Side-chain swaps in a nanobody against an octanoyltransferase

The target was an octanoyltransferase from Desulfovibrionales: MIVQHLGLVPYRTALALQEARRKAVADGAEETVLLCEHPPVITLGRQAQPASLRMPAAALAARGVEVVPVSRGGDVTCHFPGQLVAYVFVRLGKRPGGLHGLVHTLEETVIRLLQTRGVAAGRADGRPGVWVEDRKIASIGLALRQWTTWHGLALNVGPDLSLFDCIIPCGLAGVTMTSLARERNAAGQTGASPGVADLLDDYARILRHALAPAPLAQGDPAR

The starting nanobody, numbered sequentially along its chain, was: EVQLVESGGGVVQPGGSLRLSCAASGFTLSKYNMYWYRQAAGIERELIAAIFANGIIMYVDSVKGRFTISRDNSENTMYLQMNSLRAEDTGLYYCARNPYLPYSARGGGGGLSWGQGTLVTVSS

Backbone model:
Amino acid sequence: MIVQHLGLVPYRTALALQEARRKAVADGAEETVLLCEHPPVITLGRQAQPASLRMPAAALAARGVEVVPVSRGGDVTCHFPGQLVAYVFVRLGKRPGGLHGLVHTLEETVIRLLQTRGVAAGRADGRPGVWVEDRKIASIGLALRQWTTWHGLALNVGPDLSLFDCIIPCGLAGVTMTSLARERNAAGQTGASPGVADLLDDYARILRHALAPAPLAQGDPAR
Amino acid sequence: EVQLVESGGGVVQPGGSLRLSCAASGFTLSKYNMYWYRQAAGIERELIAAIFANGIIMYVDSVKGRFTISRDNSENTMYLQMNSLRAEDTGLYYCARNPYLPYSARGGGGGLSWGQGTLVTVSS
């Protein structure tokens, strides 16, 4: 499992890199996770509706926000500096539980990361993503092609979530978005909250462990 | 002032090689994610290769194994070595710089910084 961090990457550039990495992994290259952030962008998944936007794409463009249709599952979401994005490129044919098992594993990796930073998060039955009580802190949306995943998840880290005010996520009317920084502040934690860069090494370790094949036992002849 | 100046384009036969250069000024090239794009007639610019500030290199499938991206930090220059050129590689080649340093606190919608392009023509 390769885990690489790319810093702040324009969304359409990252999309081209994703397409290349998915194909390479489908063709037998080592499974990969790419960690990054994006400049402000709104993405429209396969289930997105015209009503998913609170304003026209032209008005968003005037504010420096690109709107990009994408092939991932789910509805509308957004990305912005201070949001940790993980793109996941794995072959599902050898993974127990398939796509739903992978989503569950990815939720677990986020929950574990947040725990290392003093935030107790969990799941909501019937909904992908990671939640702190009734507040959503991470969104998950995968796509699958040739039995190989792409797209992934977004974890809100920084305090500025204002781009979410421009969208209406499907089935999430009245849902409050939150972040690591907001949850730490609400809990009265002092000091500067971690930024995305402060999480990368720990999250890479968590991801490598969670997405690795079952550990080889002593005497395994396949070693 | 940020400037990117591509050079090394020209006319070459199929199977030939070219080396493109992107001379950078007004910033330290090795601190930014840097990209090569190309544009064939009637098509949008497409990413072909990336070299990240941390040294990671990525290629799109159509050039993998034929093209090599590199940089020389002492010359503040990025390169694209293009081997086994094909007719479909014909186009304008642009270098581009990421709008911000990796993990910058700056938000906002800055686009890529572009060079002027250098023309590559692959014809018999």
């Amino acid at each position: 499992m390769i885990v690489q961090h790319l810093g702040l990457v324009p969304y359409r550039t990252a999309l081209a890199l994703q397409e290349a990495r998915r194909k390479a992994v489908a063709d037998g290259a080592e499974e990969t996770v790419l960690l990054c952030e994006h400049p402000p962008v709104i993405t429209l998944g396969r289930q997105a509706q015209p009503a998913s936007l609170r304003m026209p794409a032209a008005a968003l463009a005037a504010r420096g926000v690109e709107v990009v249709p994408v092939s991932r599952g789910g509805d509308v979401t957004c990305h912005f500096p201070g949001q940790l994005v993980a793109y996941v490129f794995v072959r599902l044919g050898k993974r127990p539980g398939g796509l739903h098992g992978l989503v569950h594993t990815l939720e677990e990796t986020v929950i574990r990361l947040l725990q290392t930073r003093g935030v107790a998060a969990g799941r909501a039955d019937g909904r992908p993503g990671v939640w702190v009580e009734d507040r959503k802190i991470a969104s998950i949306g995968l796509a699958l092609r040739q039995w190989t995943t792409w797209h992934g998840l977004a974890l809100n880290v920084g305090p500025d979530l204002s781009l979410f005010d421009c969208i209406i996520p499907c089935g999430l009317a009245g849902v409050t978005m939150t972040s690591l920084a907001r949850e730490r502040n609400a809990a009265g934690q002092t000091g500067a909250s971690p930024g995305v860069a402060d999480l990368l090494d720990d999250y890479a370790r968590i991801l490598r462990h969670a997405l690795a094949p079952a550990p080889l036992a002593q005497g395994d002849p396949a070693r | 002032e940020v400037q990117l100046v591509e050079s090394g384009g020209g006319v070459v036969q199929p199977g030939g090689s070219l080396r493109l250069s992107c001379a950078a000024s007004g910033f330290t090239l090795s601190k930014y994610n840097m990209y090569w794009y190309r544009q064939a007639a009637g098509i949008e610019r497409e990413l072909i290769a990336a070299i990240f500030a941390n040294g990671i290199i990525m290629y799109v499938d159509s050039v993998k194994g034929r093209f090599t991206i590199s940089r020389d930090n002492s010359e503040n220059t990025m390169y694209l070595q293009m081997n086994s050129l094909r007719a479909e590689d014909t186009g304008l080649y642009y270098c581009a710089r990421n709008p911000y340093l990796p993990y910058s606190a700056r938000g906002g919608g800055g686009g890529l910084s572009w060079g002027q392009g250098t023309l590559v023509t692959v014809s018999s």

All structures and outcomes here were predicted by computation, and none was measured in an experiment.

The first trial made the swap M58F in the binder's CDR2, where Met58 rested against Leu17 on a target helix. For binding, M58F was predicted to be harmful. Phe58 still met Leu17, but elsewhere binder Ile56 lost target Leu6 while binder Tyr103 gained target His5. A rigid ring may have fitted less comfortably than flexible methionine.

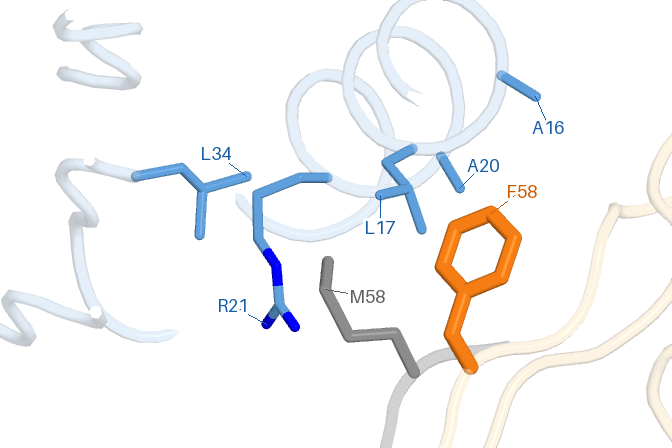
M58F near target Leu17, Arg21 and Leu34, with the old side chain gray, the new one orange and target residues blue. Only one of the repeated predictions is pictured each time, with dashes for its possible hydrogen bonds; the discussion ignores those that don't recur across predictions.

N33L changed CDR1's Asn33, which hydrogen-bonded to the backbone of target Leu6. With N33L applied, predicted binding was reduced. The binder adopted a different pose, with Leu33 against target Gln4. Leucine's side chain cannot form hydrogen bonds, so the swap probably removed a polar anchor.

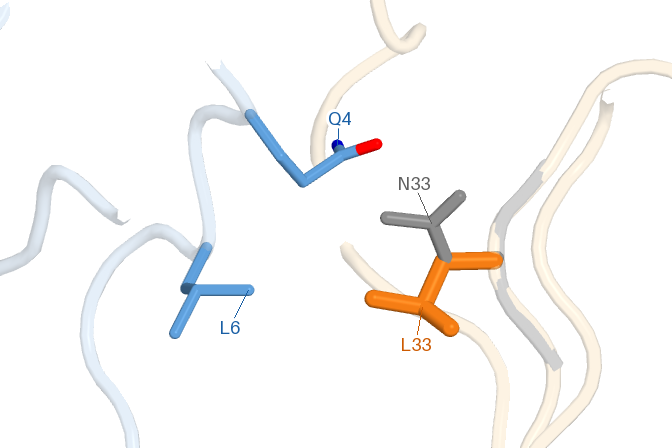
N33L near target Gln4 and Leu6, with the old binder laid onto the new pose.

N54Y replaced CDR2's Asn54, a hydrogen-bond partner of the target's His5 backbone. Put simply, the binder was expected to stick far less tightly. No reliable pose emerged, so new contacts could not be read. Tyrosine was perhaps too bulky for a spot so near the target backbone.

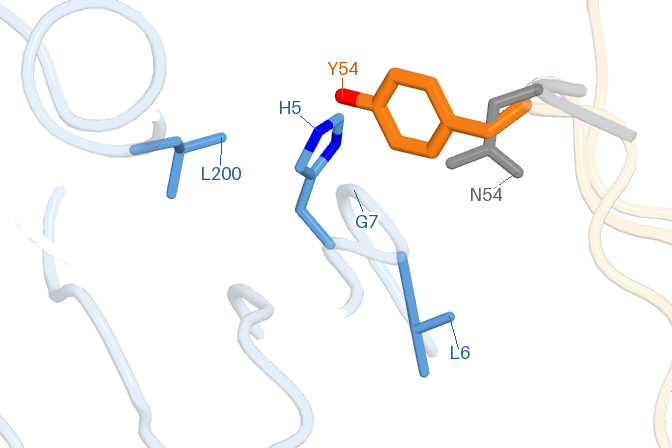
N54Y laid onto the earlier pose, near target His5, Leu6 and Gly7.

F52W enlarged CDR2's Phe52, which lay against target Leu6 and Leu17. The computed call on F52W was far worse. The variant could not be placed with confidence, possibly because the double ring crowded the two leucines.

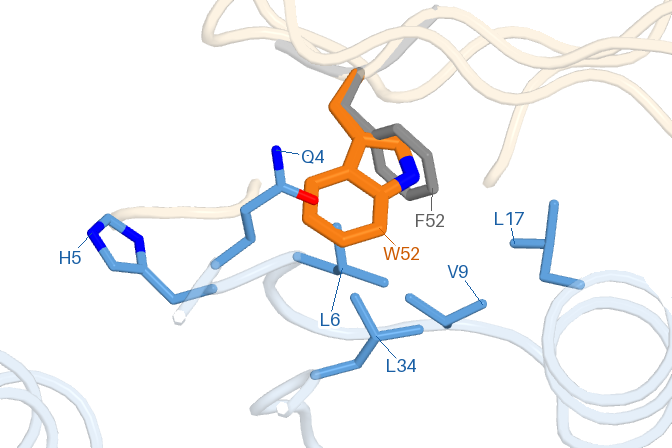
F52W laid onto the earlier pose, near target Leu6, Val9 and Leu17.

F52I put a smaller, branched side chain in place of the same ring beside target Leu6 and Leu17. Introduced into this binder, it was a large predicted setback. The pose was again uncertain. Isoleucine is hydrophobic, but may have lacked the reach to cover both leucines.

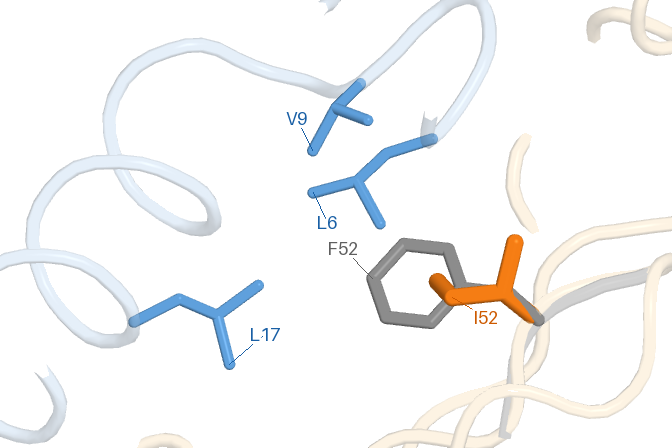
F52I laid onto the earlier pose, near target Leu6, Val9 and Leu17.

F52M exchanged that leucine-facing ring for a flexible chain. In the working design, still the starting sequence, it produced a large loss in modelled binding. No dependable pose resulted. Together, the swaps at this position suggested that the patch needed phenylalanine's size and flat shape as well as its hydrophobicity.

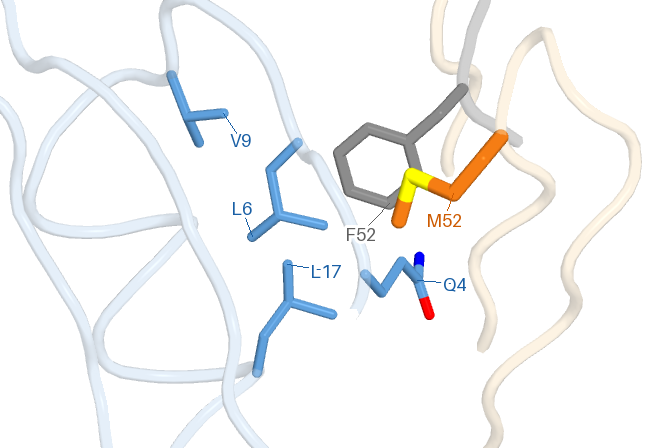
F52M near target Gln4, Leu6, Val9 and Leu17.

I56N made CDR2's Ile56 polar where it touched target Gln4 and Leu6. The swap was predicted to harm binding. Asn56 kept Gln4 but lost Leu6, and binder Asp61 came close to the similarly charged target Asp27. Lost hydrophobic contact was the likely cost, perhaps compounded by repulsion.

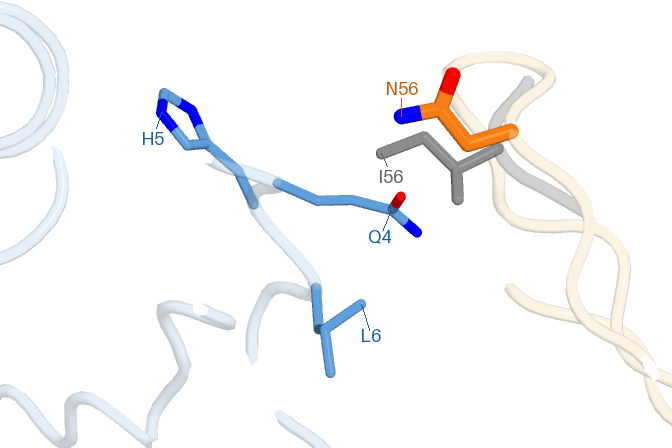
I56N near target Gln4, His5 and Leu6.

I56V shortened the same isoleucine, next to target Gln4 and Leu6, by one carbon. With I56V applied, modelled binding was enhanced, and the swap entered the working design. Val56 retained both partners, so the contacts did not explain the gain. A smaller hydrophobic group may simply have fitted more easily.

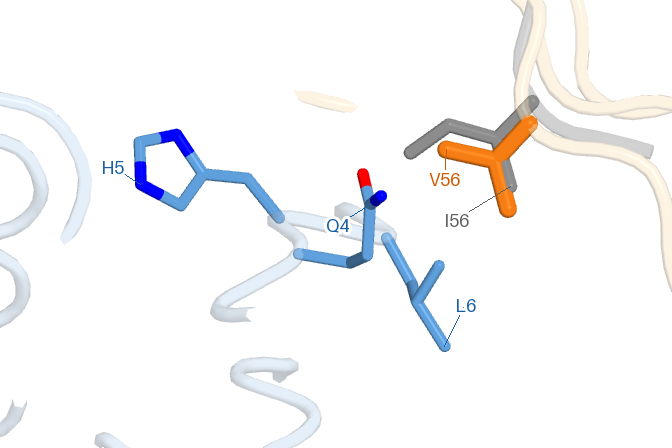
I56V near target Gln4, His5 and Leu6.

G109S added a side chain to CDR3's Gly109, which had no lasting contact with the target. The binder was expected to stick about as before, and the swap was not kept. Ser109 only grazed target Gly64, probably too lightly to matter.

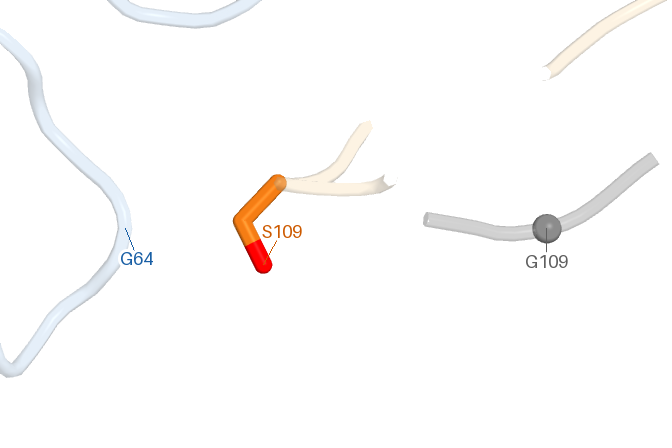
G109S near target Gly64, with the old binder laid onto the new pose.

P99R replaced CDR3's Pro99, which just brushed target Pro10. The computed call was far better, and P99R joined I56V in the working design. Arg99 found no steady target partner, and binder Tyr100 lost its contact with target Leu8, so the contacts left this gain unexplained. Removing proline's backbone constraint may have let the loop settle more favorably.

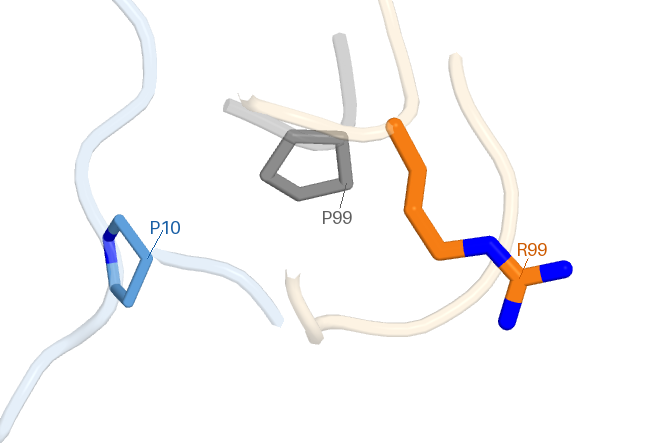
P99R near target Pro10.

L101A trimmed CDR3's Leu101, which did not consistently touch the target. In this binder, it was a large setback for predicted binding. Ala101 had no steady target contact either. Leucine may have supported the loop's shape from within the binder, a role that interface contacts would not reveal.

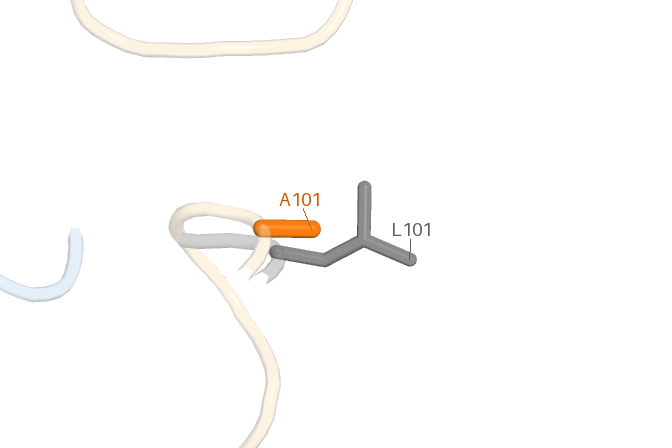
L101A, with no target residue close enough to be drawn.

R106S removed the charge of CDR3's Arg106, which skimmed target Pro81. Introduced into the working design, it produced essentially no net change in predicted binding and was not retained. Ser106 had no regular target partner, while binder Tyr103 picked up target Leu6. The arginine's glancing contact probably contributed little.

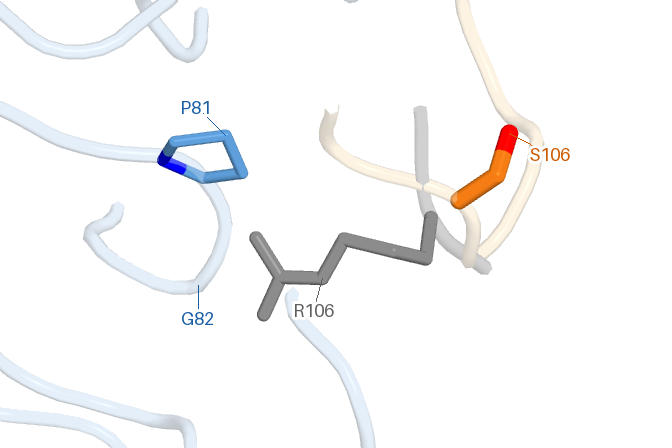
R106S near target Pro81 and Gly82.

P102A altered CDR3's Pro102, which sat against target Gly7 and shared a backbone-to-backbone hydrogen bond with target Leu8. For binding, it was computed to be harmful. Ala102 held neither contact, and binder Tyr103 lost both its hydrogen bond and its packing with target His5. Alanine could in principle make the same backbone bond, so proline's rigidity had probably kept this stretch aligned.

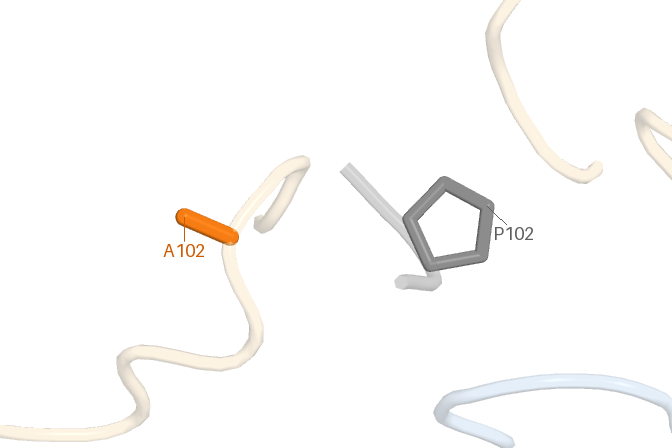
P102A, with the old binder laid onto the new pose and no target residue close enough to be drawn.

M58F was then tried alongside I56V and P99R, in a design where binder Met58 touched target Leu17, Arg21 and Leu34. With it applied, predicted binding was greatly reduced. Phe58 kept those partners. Binder Tyr100 and Tyr103 gained target Leu8 and Leu6, respectively, but framework Leu47 lost target Thr13. As in the first trial, the ring may have disturbed nearby packing.

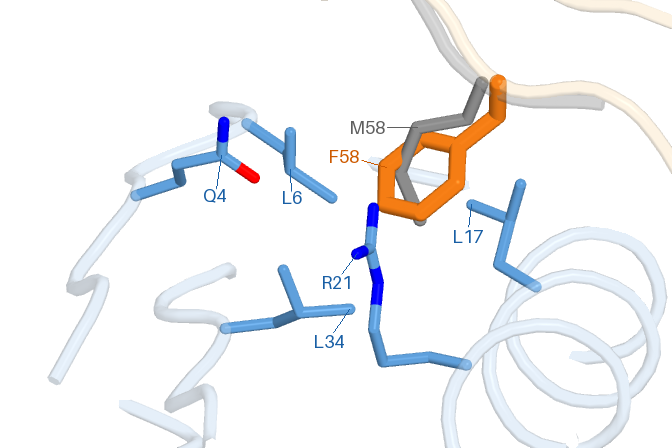
M58F near target Leu17, Arg21 and Leu34.

Y59R changed CDR2's Tyr59, which lightly touched target Ala20. Put simply, the binder was predicted to stick less tightly. Arg59 touched Ala20 just as faintly, and binder Tyr103 gained target Leu6. Neither observation accounted for the loss, though tyrosine might have helped brace the binder itself.

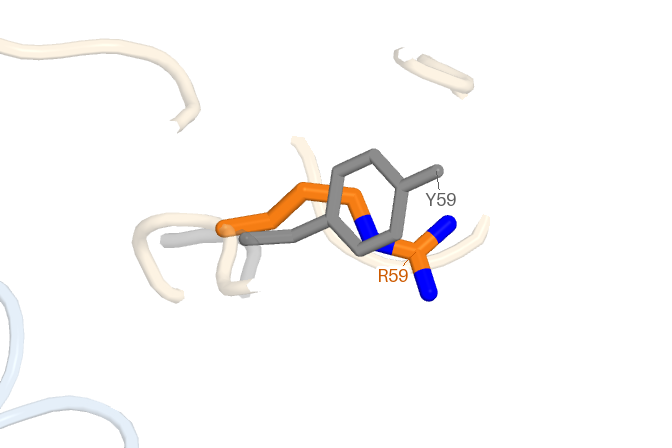
Y59R, with no target residue close enough to be drawn.

V56S placed a hydroxyl where binder Val56 lay against target Gln4 and Leu6. The computed call was far worse. Ser56 hydrogen-bonded to Gln4 but lost Leu6, while binder Asp61 gained a salt bridge with target Lys23. As with asparagine, a polar side chain apparently could not make up for hydrophobic contact with Leu6.

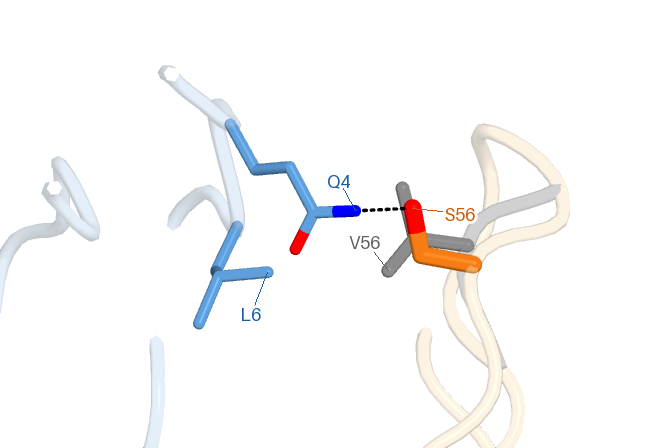
V56S near target Gln4 and Leu6.

The best design overall carried I56V and P99R and was predicted to bind far better than the start, in a confidently modelled complex: EVQLVESGGGVVQPGGSLRLSCAASGFTLSKYNMYWYRQAAGIERELIAAIFANGVIMYVDSVKGRFTISRDNSENTMYLQMNSLRAEDTGLYYCARNRYLPYSARGGGGGLSWGQGTLVTVSS

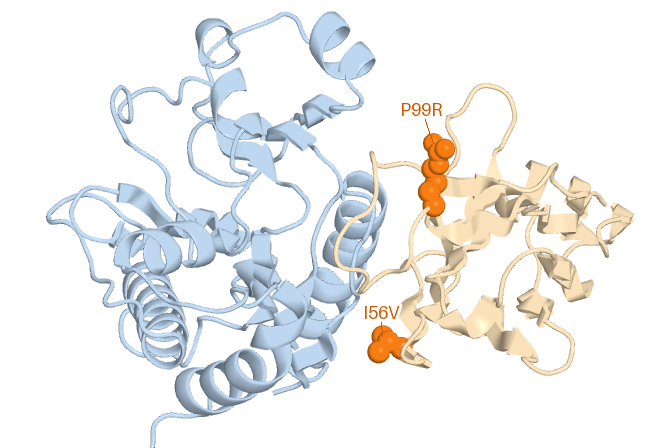
The whole final complex, with the target pale blue, the binder pale orange, and binder Val56 and Arg99 as orange spheres.

The predictions favored a binder that hydrogen-bonded along the target's stretch from His5 to Leu8, through Asn33, Asn54, Asn98, Tyr103 and the backbone of a rigid Pro102. They also favored closely fitted hydrophobic side chains over target Leu6 and Leu17: phenylalanine at binder position 52, compact valine at 56 and flexible methionine at 58. Binder Tyr35, Tyr37 and Leu47 gathered around target Thr13, while binder Asp61 and Leu112 met target Lys23 and Pro10, although no trial varied those positions.

Away from steady target contact, the predictions preferred binder Arg99, Leu101 and Tyr59, and tolerated serine at 106 or 109. They disfavored polar residues at 56, phenylalanine at 58, every replacement tried at 52, alanine at 101 or 102, and trading the asparagines at 33 and 54 for more hydrophobic side chains.